The target is human abasic site processing protein HMCES.

Target sequence: CGRTSCHLPRDVLTRACAYQDRRGQQRLPEWRDPDKYCPSYNKSPQSNSPVLLSRLHFEKDADSSERIIAPMRWGLVPSWFKESDPSKLQFNTTNCRSDTVMEKRSFKVPLGKGRRCVVLADGFYEWQRCQGTNQRQPYFIYFPQIKTEKSGSIGAADSPENWEKVWDNWRLLTMAGIFDCWEPPEGGDVLYSYTIITVDSCKGLSDIHHRMPAILDGEEAVSKWLDFGEVSTQEALKLIHPTENITFHAVSSVVNNSRNNTPECLAPV

Starting nanobody (VHH), numbered sequentially along the chain: EVQLVESGGRLVRTGGSLRLSCAASGFTFSSYDMGWFRQAPGKEREVVAAISWSGGSTWHADFVKGRFTISRDNAKNTVYLQMNSLKPEDTAVYYCATELYDYSGPSYDYWGQGTQVTVSS

Predicted structure:
């Protein structure tokens, strides 16, 4: 997973993240650093995207089932990194393979501290390799969405009314992530950054790409992944597996250029 | 650090043979597809051959089919291009390339510096 869409305005995104705490109370996640949220149809590594994490990471004695939402940098910067510029990191931390997570210091250490997060997106993109050409077919991949008579069509975003019909009740993709906190050696704010855990693709995606993000399908999985106060690393890792509960459609090559931030990026072709 | 280092390019006569090698480091080589590309002066880079991560599937462009063979040795982190029946039009800089680690993109993301193959009459 190396490209996502996360374009919802903050208020719509926040409502889509409504949840129940362990006592059954309906809540919205509390934002940290909301001004760093940069919505786009076309998010790439090193950009900020919103993630969910337990309140317990920020407040001693907090209920670990309560959620914070915060923008974090995509591409985990380990806490031990010594250079002043994160772009000088000499290994790619955009993704973390599930089969080696406990063997890589950059991921094992923060995971052992309970630094689990849920990465939010409208969906993600992958490029299918086609025989006989060097051109690739991009796809937009997302949770199946509940359709009603009032539902709009993806890609027919020519009016605010149609946009609302598609996106107002969109089920956000929820991917398992690991984050870390890096203190720049020259001082300044602590950098929060994340990696997305990957697994072998399910059968339904295997013709597009052989790997997929680890998707947390449903509130039980999301709650257990986030709750490092009650759910051990060993138990949390049992949540990391492929899912067949996914759908996709082909999109145009507009998405290829990461500077393109329009609804056409995810419109069906 | 991801590195791809091509070698084996040289001057050969028409009809000759040559084997190119590409040594890879800085990533889990056996997890990723590899490709060979070439670029003649003033022309766009074009794909020559591709091989799957396991070596179980290969593809060759029609203009080299039957003459070139891609292969890999995952134990040595190396991909090869065996080039037979060389023609003057095969003269180019040959590059090996791979994708980003666990995800796909619009193009290959990591490239070697290239090795020059020159075919004389």
């Amino acid at each position: 997973c190396g490209r996502t869409s996360c374009h919802l305005p903050r208020d719509v995104l926040t409502r889509a993240c409504a949840y129940q705490d362990r006592r059954g109370q309906q809540r919205l996640p509390e934002w940290r650093d909301p001004d760093k949220y940069c919505p786009s149809y076309n998010k790439s590594p090193q950009s900020n995207s919103p993630v969910l994490l337990s309140r317990l990471h920020f407040e001693k004695d907090a209920d670990s089932s309560e959620r914070i939402i915060a923008p974090m940098r995509w591409g985990l910067v380990p806490s031990w990194f010594k250079e002043s510029d994160p772009s000088k990191l000499q290994f790619n931390t955009t993704n973390c393979r599930s089969d080696t997570v406990m063997e890589k210091r950059s991921f094992k250490v923060p995971l052992g501290k309970g630094r689990r997060c849920v990465v939010l997106a409208d969906g993600f993109y992958e490029w299918q390799r086609c025989q006989g050409t060097n051109q690739r077919q991009p796809y937009f991949i997302y949770f199946p969405q509940i359709k009603t008579e009032k539902s709009g069509s993806i890609g027919a975003a020519d009016s605010p009314e149609n946009w609302e019909k598609v996106w107002d009740n969109w089920r956000l993709l929820t991917m398992a992530g690991i984050f870390d906190c890096w203190e720049p050696p020259e001082g300044g704010d602590v950098l929060y950054s994340y990696t997305i855990i990957t697994v072998d693709s399910c059968k339904g995606l295997s013709d597009i790409h052989h790997r997929m993000p680890a998707i947390l399908d449903g509130e039980e999985a999301v709650s257990k992944w986030l709750d490092f106060g009650e759910v051990s690393t060993q138990e949390a890792l049992k949540l990391i597996h492929p899912t067949e509960n996914i759908t996709f459609h082909a999109v145009s090559s507009v998405v290829n250029n990461s500077r393109n931030n329009t609804p056409e990026c995810l419109a069906p072709v | 650090e991801v590195q791809l280092v091509e070698s084996g390019g040289r001057l050969v006569r028409t009809g000759g043979s040559l084997r190119l090698s590409c040594a890879a480091s800085g990533f889990t080589f056996s997890s990723y597809d590899m490709g060979w590309f070439r670029q003649a002066p003033g022309k766009e880079r074009e794909v020559v051959a591709a091989i799957s991560w396991s070596g179980g599937s290969t593809w060759h462009a029609d203009f080299v089919k039957g003459r070139f063979t891609i292969s890999r040795d995952n134990a040595k982190n190396t991909v090869y291009l065996q080039m037979n029946s060389l023609k003057p039009e095969d003269t180019a800089v040959y590059y090996c390339a791979t994708e980003l680690y666990d995800y796909s993109g619009p193009s290959y993301d990591y490239w070697g510096q290239g090795t020059q193959v020159t075919v004389s009459s």

All structures and binding outcomes here are computed predictions, with no experiment behind them.

## Mutant 1

The swaps Ser30→Asp/Ser31→Asp put two acids into the binder's CDR1. The starting design has no reliable pose, so neither serine has assignable contacts. Against the target, the pair makes for an equally poor predicted binder. The added negative charge does not settle the pose, and the start remains the incumbent.

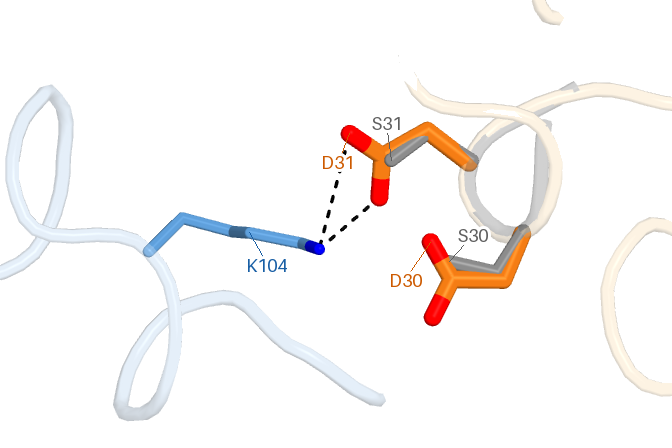
Ser30→Asp/Ser31→Asp near target Lys104, with the old binder overlaid on the new pose, old side chains gray, new ones orange and target residues blue. Dashes in these pictures mark polar contacts in a single prediction; only those that persist from model to model count as bonds in the text.

## Mutant 2

Ser30→Asp/Ser31→Asp/Lys43→Gln repeats those acids and removes a framework positive charge, again at positions with no known partners. Quick pass on the trio: it seems neutral for predicted binding. There is still no trustworthy pose, and the start stays.

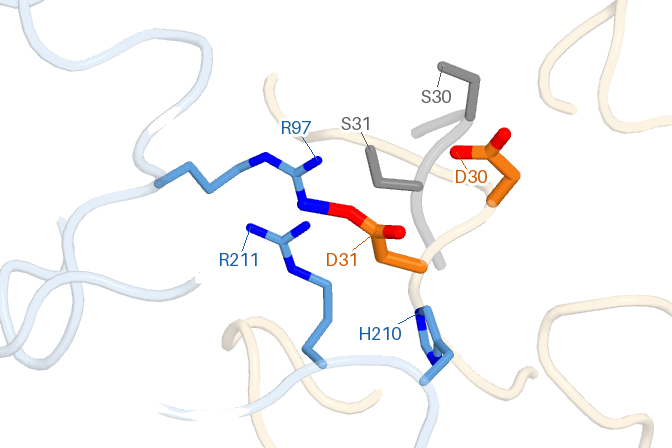
Ser30→Asp/Ser31→Asp with target Arg97, His210 and Arg211.

## Mutant 3

Ser31→Lys/Asp33→Tyr/Tyr103→Leu changes two CDR1 residues and one in CDR3, none with assignable contacts. This variant is predicted to engage the target as poorly as the incumbent does. Its placement remains uncertain, and the swaps are dropped.

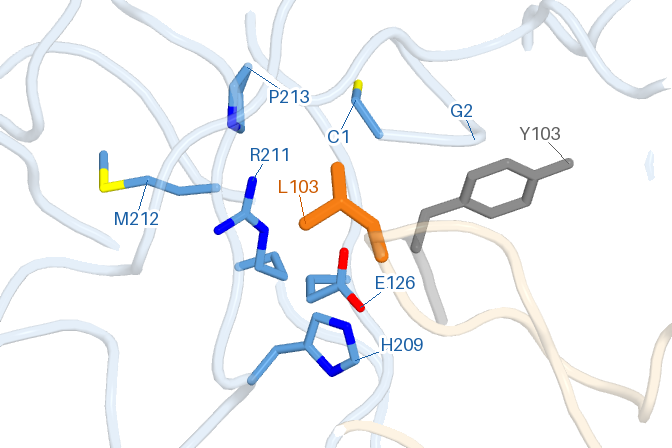
Tyr103→Leu with target residues including Cys1, Gly2, Glu126, His209 and Arg211.

## Mutant 4

Val47→Phe/Trp59→Asp enlarges a framework side chain and trades a bulky CDR2 ring for a small acid. Neither old residue can be placed on the target. In the model, the pair makes for a better binder, which becomes the incumbent.

A defined pose now appears. Binder Phe47 lies against target Gly132, Thr133 and Asn134, while binder Asp59 rests on target Gln131 and hydrogen-bonds to the Gly132 backbone. A flat ring and a short hydrogen-bond acceptor plausibly suit this loop, where glycine leaves the backbone accessible. Neither swap is tested alone, so the credit belongs to the pair.

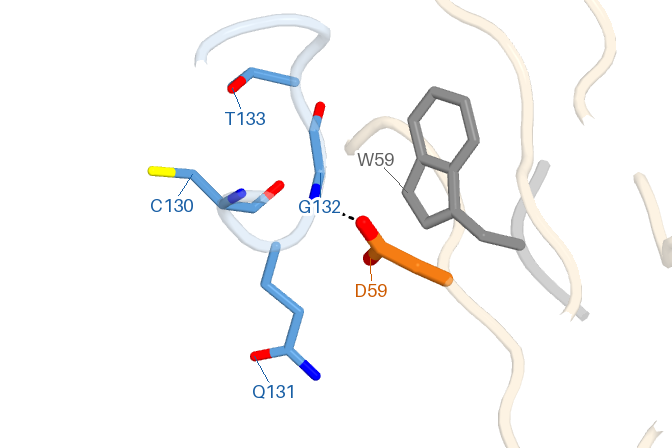
Trp59→Asp with target Cys130, Gln131, Gly132 and Thr133.

## Mutant 5

Pro106→Glu/Tyr108→Leu alters CDR3, where the proline sits against target Trp127 and Asn256, and the tyrosine hydrogen-bonds to target Arg129 and leans on Arg136. At a quick pass, the swaps seem to hurt predicted binding badly.

The pose is no longer reliable, and the incumbent stays. Glutamate may sacrifice proline's rigidity and its fit against tryptophan, while leucine cannot supply tyrosine's hydrogen bond. Either loss could be responsible.

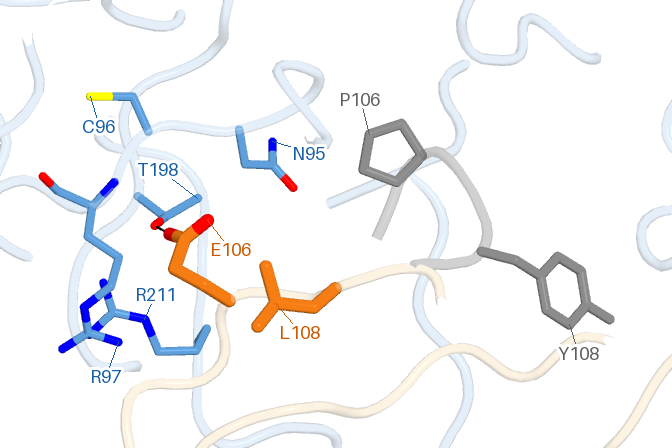
Pro106→Glu/Tyr108→Leu, old binder overlaid on the new pose, with target Asn95, Cys96, Arg97, Thr198 and Arg211.

## Mutant 6

Thr14→Pro/Ala50→Leu/Ser104→Trp spans three binder regions. Framework Thr14 has no lasting target contact, and CDR2 Ala50 grazes target Arg129. CDR3 Ser104 hydrogen-bonds to target Glu126 and the Trp127 backbone, and nestles against Trp127 and His209. The variant is expected to engage the target about as strongly as the incumbent, and is not kept.

Pro14 stays off the interface, while Leu50 presses on Arg129. Trp104 bonds to Glu126 and Trp127 through its backbone and lies against target Arg129, His209 and His210. Binder Glu99 gains a salt bridge to Arg129, and binder Tyr103 leaves target Thr94. The new contacts may offset the loss of serine's hydroxyl.

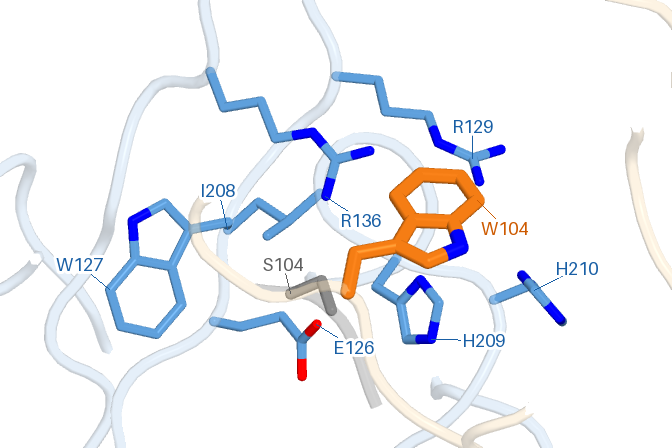
Ser104→Trp with target residues including Glu126, Trp127, Arg129, His209 and His210.

## Mutant 7

Arg13→Gln/Asp33→Tyr changes a framework residue with no steady partner and a CDR1 acid that brushes target Arg129. Against the target, the pair makes for an essentially unchanged predicted binder, so the incumbent stands.

Gln13 finds no partner, and Tyr33 rests against Arg129. Binder Glu99 gains a salt bridge to that arginine, and binder Tyr101 a hydrogen bond to target Asn92. The contacts do not explain why these additions bring no gain.

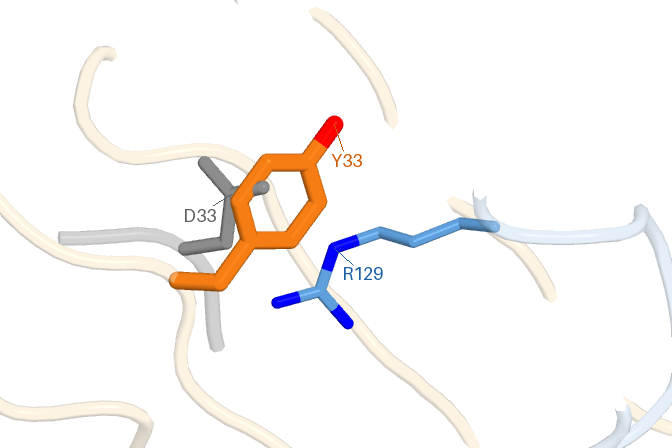
Asp33→Tyr with target Arg129.

## Mutant 8

In Ala50→Leu/Ala61→Ser/Tyr95→Phe, CDR2 Ala50 and framework Ala61 only skim target Arg129 and Gly132, respectively, and framework Tyr95 is off the interface. Quick pass on these swaps: they seem to help predicted binding slightly, and all three carry forward.

Leu50 and Ser61 keep the same marginal contacts, and Phe95 makes none, so the interface offers no clear reason. Leu50 also appears in the neutral mutant 6 and cannot be singled out.

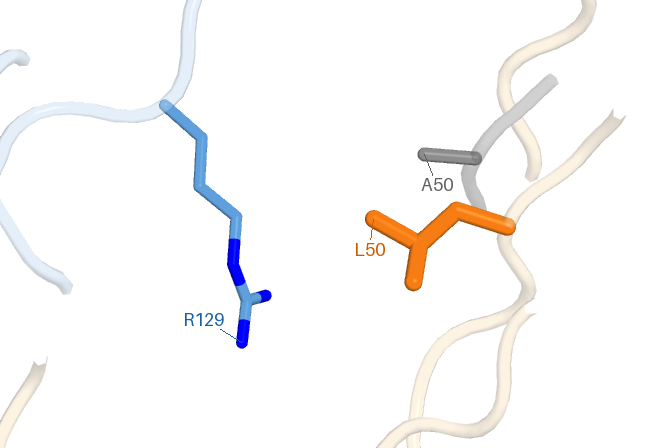
Ala50→Leu with target Arg129.

## Mutant 9

Arg10→Gly/Lys43→Gln removes two positive framework residues, neither in steady contact with the target. The modelled variant engages about as strongly as the incumbent, which stays.

The new residues also lack partners. Elsewhere, the binder's Glu1 backbone and Tyr101 gain hydrogen bonds to target Gln90 and Asn92, respectively, while binder Phe37 loses target Asn134. These two framework charges appear to matter little.

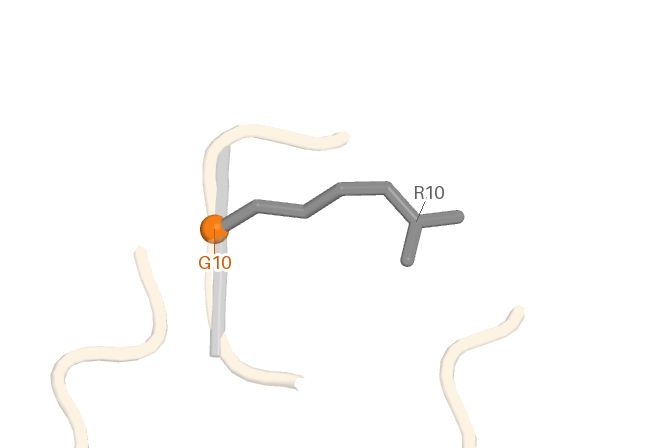
Arg10→Gly, old binder overlaid on the new pose, with no target residue close enough to draw.

## Mutant 10

Leu100→Asp is a single swap at a CDR3 position with no persistent target contact. Against the target, it makes for a better predicted binder and a new incumbent.

Asp100 itself only grazes target Asn92, but its neighbours shift. Binder Tyr101 leaves Asn92 to lie against target Arg97 and His210, its backbone hydrogen-bonding to His210. Binder Asp102 loses a backbone hydrogen bond to target His209 and its packing against Arg211. The gain may come from reseating the loop, and an acid probably suits this arginine-rich surface better than leucine does.

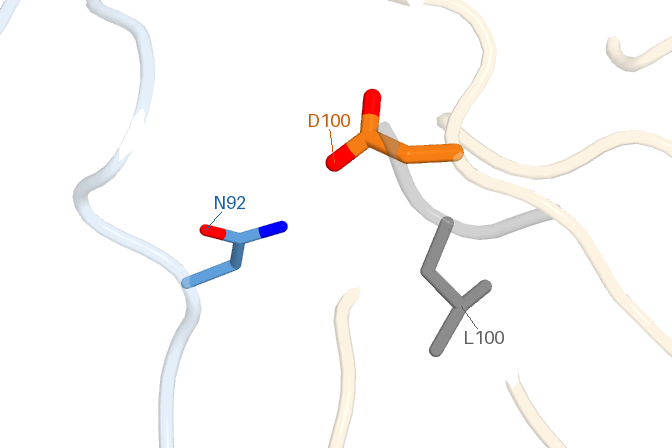
Leu100→Asp with target Asn92.

## Mutant 11

Ser104→Phe/Pro106→Trp puts two aromatic rings into CDR3. The serine bonds to target Glu126 and Trp127 and touches His209, while the proline fits against target Trp127 and Asn256. On a quick pass, predicted binding seems to suffer severely.

No dependable pose remains, and the swaps are dropped. Position 104 accepts tryptophan in mutant 6, so bulk there is a weaker suspect than the loss of Pro106, which mutant 5 shares. Neither mutant isolates the proline, however.

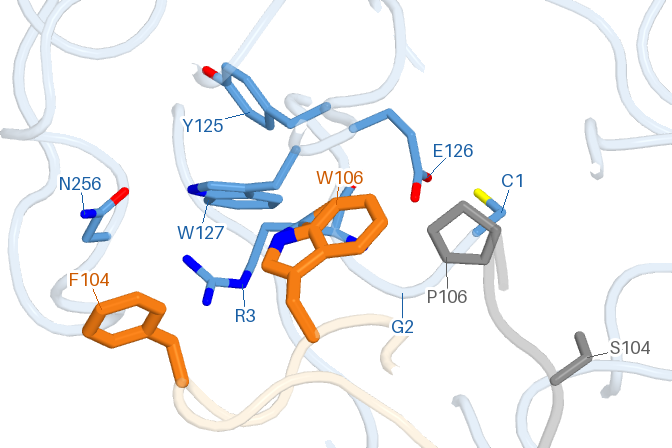
Ser104→Phe/Pro106→Trp, old binder overlaid on the new pose, with target residues including Cys1, Glu126, Trp127 and Asn256.

## Mutant 12

Lys43→Gln/His60→Tyr changes the framework, where Lys43 has no regular partner and His60 just reaches target Gly132. The variant's computed engagement roughly matches the incumbent's, and it is not kept.

Gln43 and Tyr60 behave like the residues they replace. Target Arg97 gains a salt bridge with binder Asp100, packing from Asp102 and a hydrogen bond from the Ser31 backbone, without evident benefit.

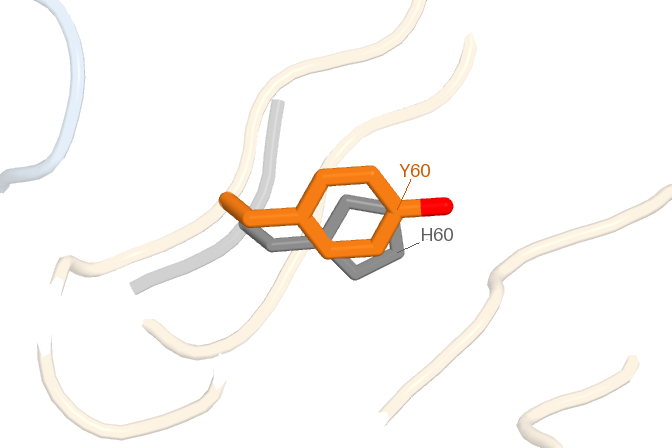
His60→Tyr, with no target residue close enough to draw.

## Mutant 13

His60→Tyr/Ala92→Gly/Tyr108→Trp combines two framework swaps with one in CDR3. His60 brushes target Gly132, binder Ala92 has no stable contact, and Tyr108 leans on target Arg136. Together the swaps make for a better binder in the prediction, and this becomes the incumbent.

Tyr60 still only brushes Gly132, Gly92 has no partner, and Trp108 lightly touches target Arg129, Asn134 and Arg136. These contacts do not explain the gain. Tyr60 brings no benefit in mutant 12, which tentatively points to Trp108, Gly92 or the combination.

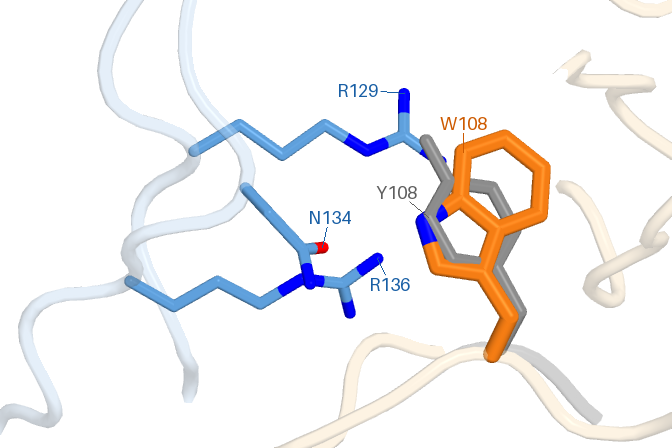
Tyr108→Trp with target Arg129, Asn134 and Arg136.

## Mutant 14

Asp102→His/Gly105→Val alters the middle of CDR3. Asp102 forms a salt bridge with target Arg211, touches and hydrogen-bonds to Thr198, and pairs backbone to backbone with Cys1. The Gly105 backbone hydrogen-bonds to target Arg136. Quick pass on the pair: it seems to hurt predicted binding greatly.

The pose becomes uncertain, and the incumbent stays. Histidine removes the charge that complements Arg211, and valine may obstruct a turn that glycine allows. Their effects cannot be separated.

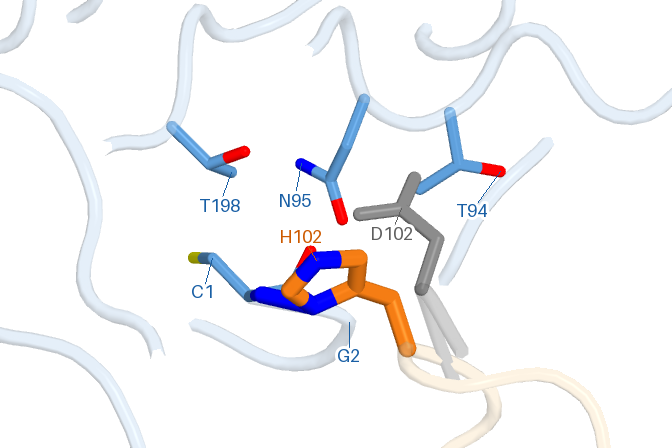
Asp102→His, old binder overlaid on the new pose, with target Cys1, Gly2, Thr94, Asn95 and Thr198.

## What the predictions favor

The best design is mutant 13, carrying Val47→Phe/Ala50→Leu/Trp59→Asp/His60→Tyr/Ala61→Ser/Ala92→Gly/Tyr95→Phe/Leu100→Asp/Tyr108→Trp. It is predicted to be far better than the start, with moderate confidence in its interface.

Final sequence: EVQLVESGGRLVRTGGSLRLSCAASGFTFSSYDMGWFRQAPGKEREFVALISWSGGSTDYSDFVKGRFTISRDNAKNTVYLQMNSLKPEDTGVYFCATEDYDYSGPSWDYWGQGTQVTVSS

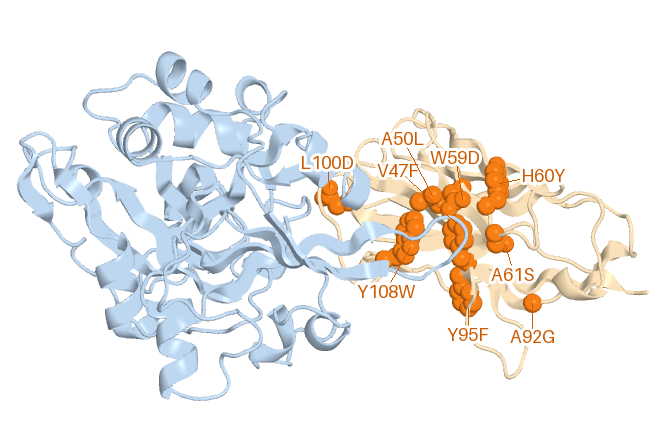
The final complex, with the target pale blue, the binder pale orange and side chains that differ from the start as orange spheres.

The predictions favor acids facing the target's arginines: binder Asp33 pairs with Arg129, Glu99 with Arg129 and Arg136, and Asp102 with Arg211. Binder Asp100, the only swap shown to help on its own, ends up hydrogen-bonded to target Asn92. Placement seems to count, since acids at 30 and 31 do not rescue the start, and position 33 tolerates tyrosine.

They also favor a grip on the target loop from Gln131 to Asn134, through the binder's aromatic Phe37 and Phe47 and the small acceptor Asp59, with Leu50 against target Arg129. In CDR3, the Tyr101 ring meets target Arg97, His210 and Arg211, and Tyr103 covers target Cys1 and Gly2. Position 104 hydrogen-bonds to target Glu126 and Trp127 as either serine or tryptophan.

Trimming positive framework charge away from the interface offers little. The swaps to avoid are those that disturb the binder's acidic Asp102, small Gly105 or rigid Pro106: although none is changed alone, every mutant that replaces one loses its predicted pose.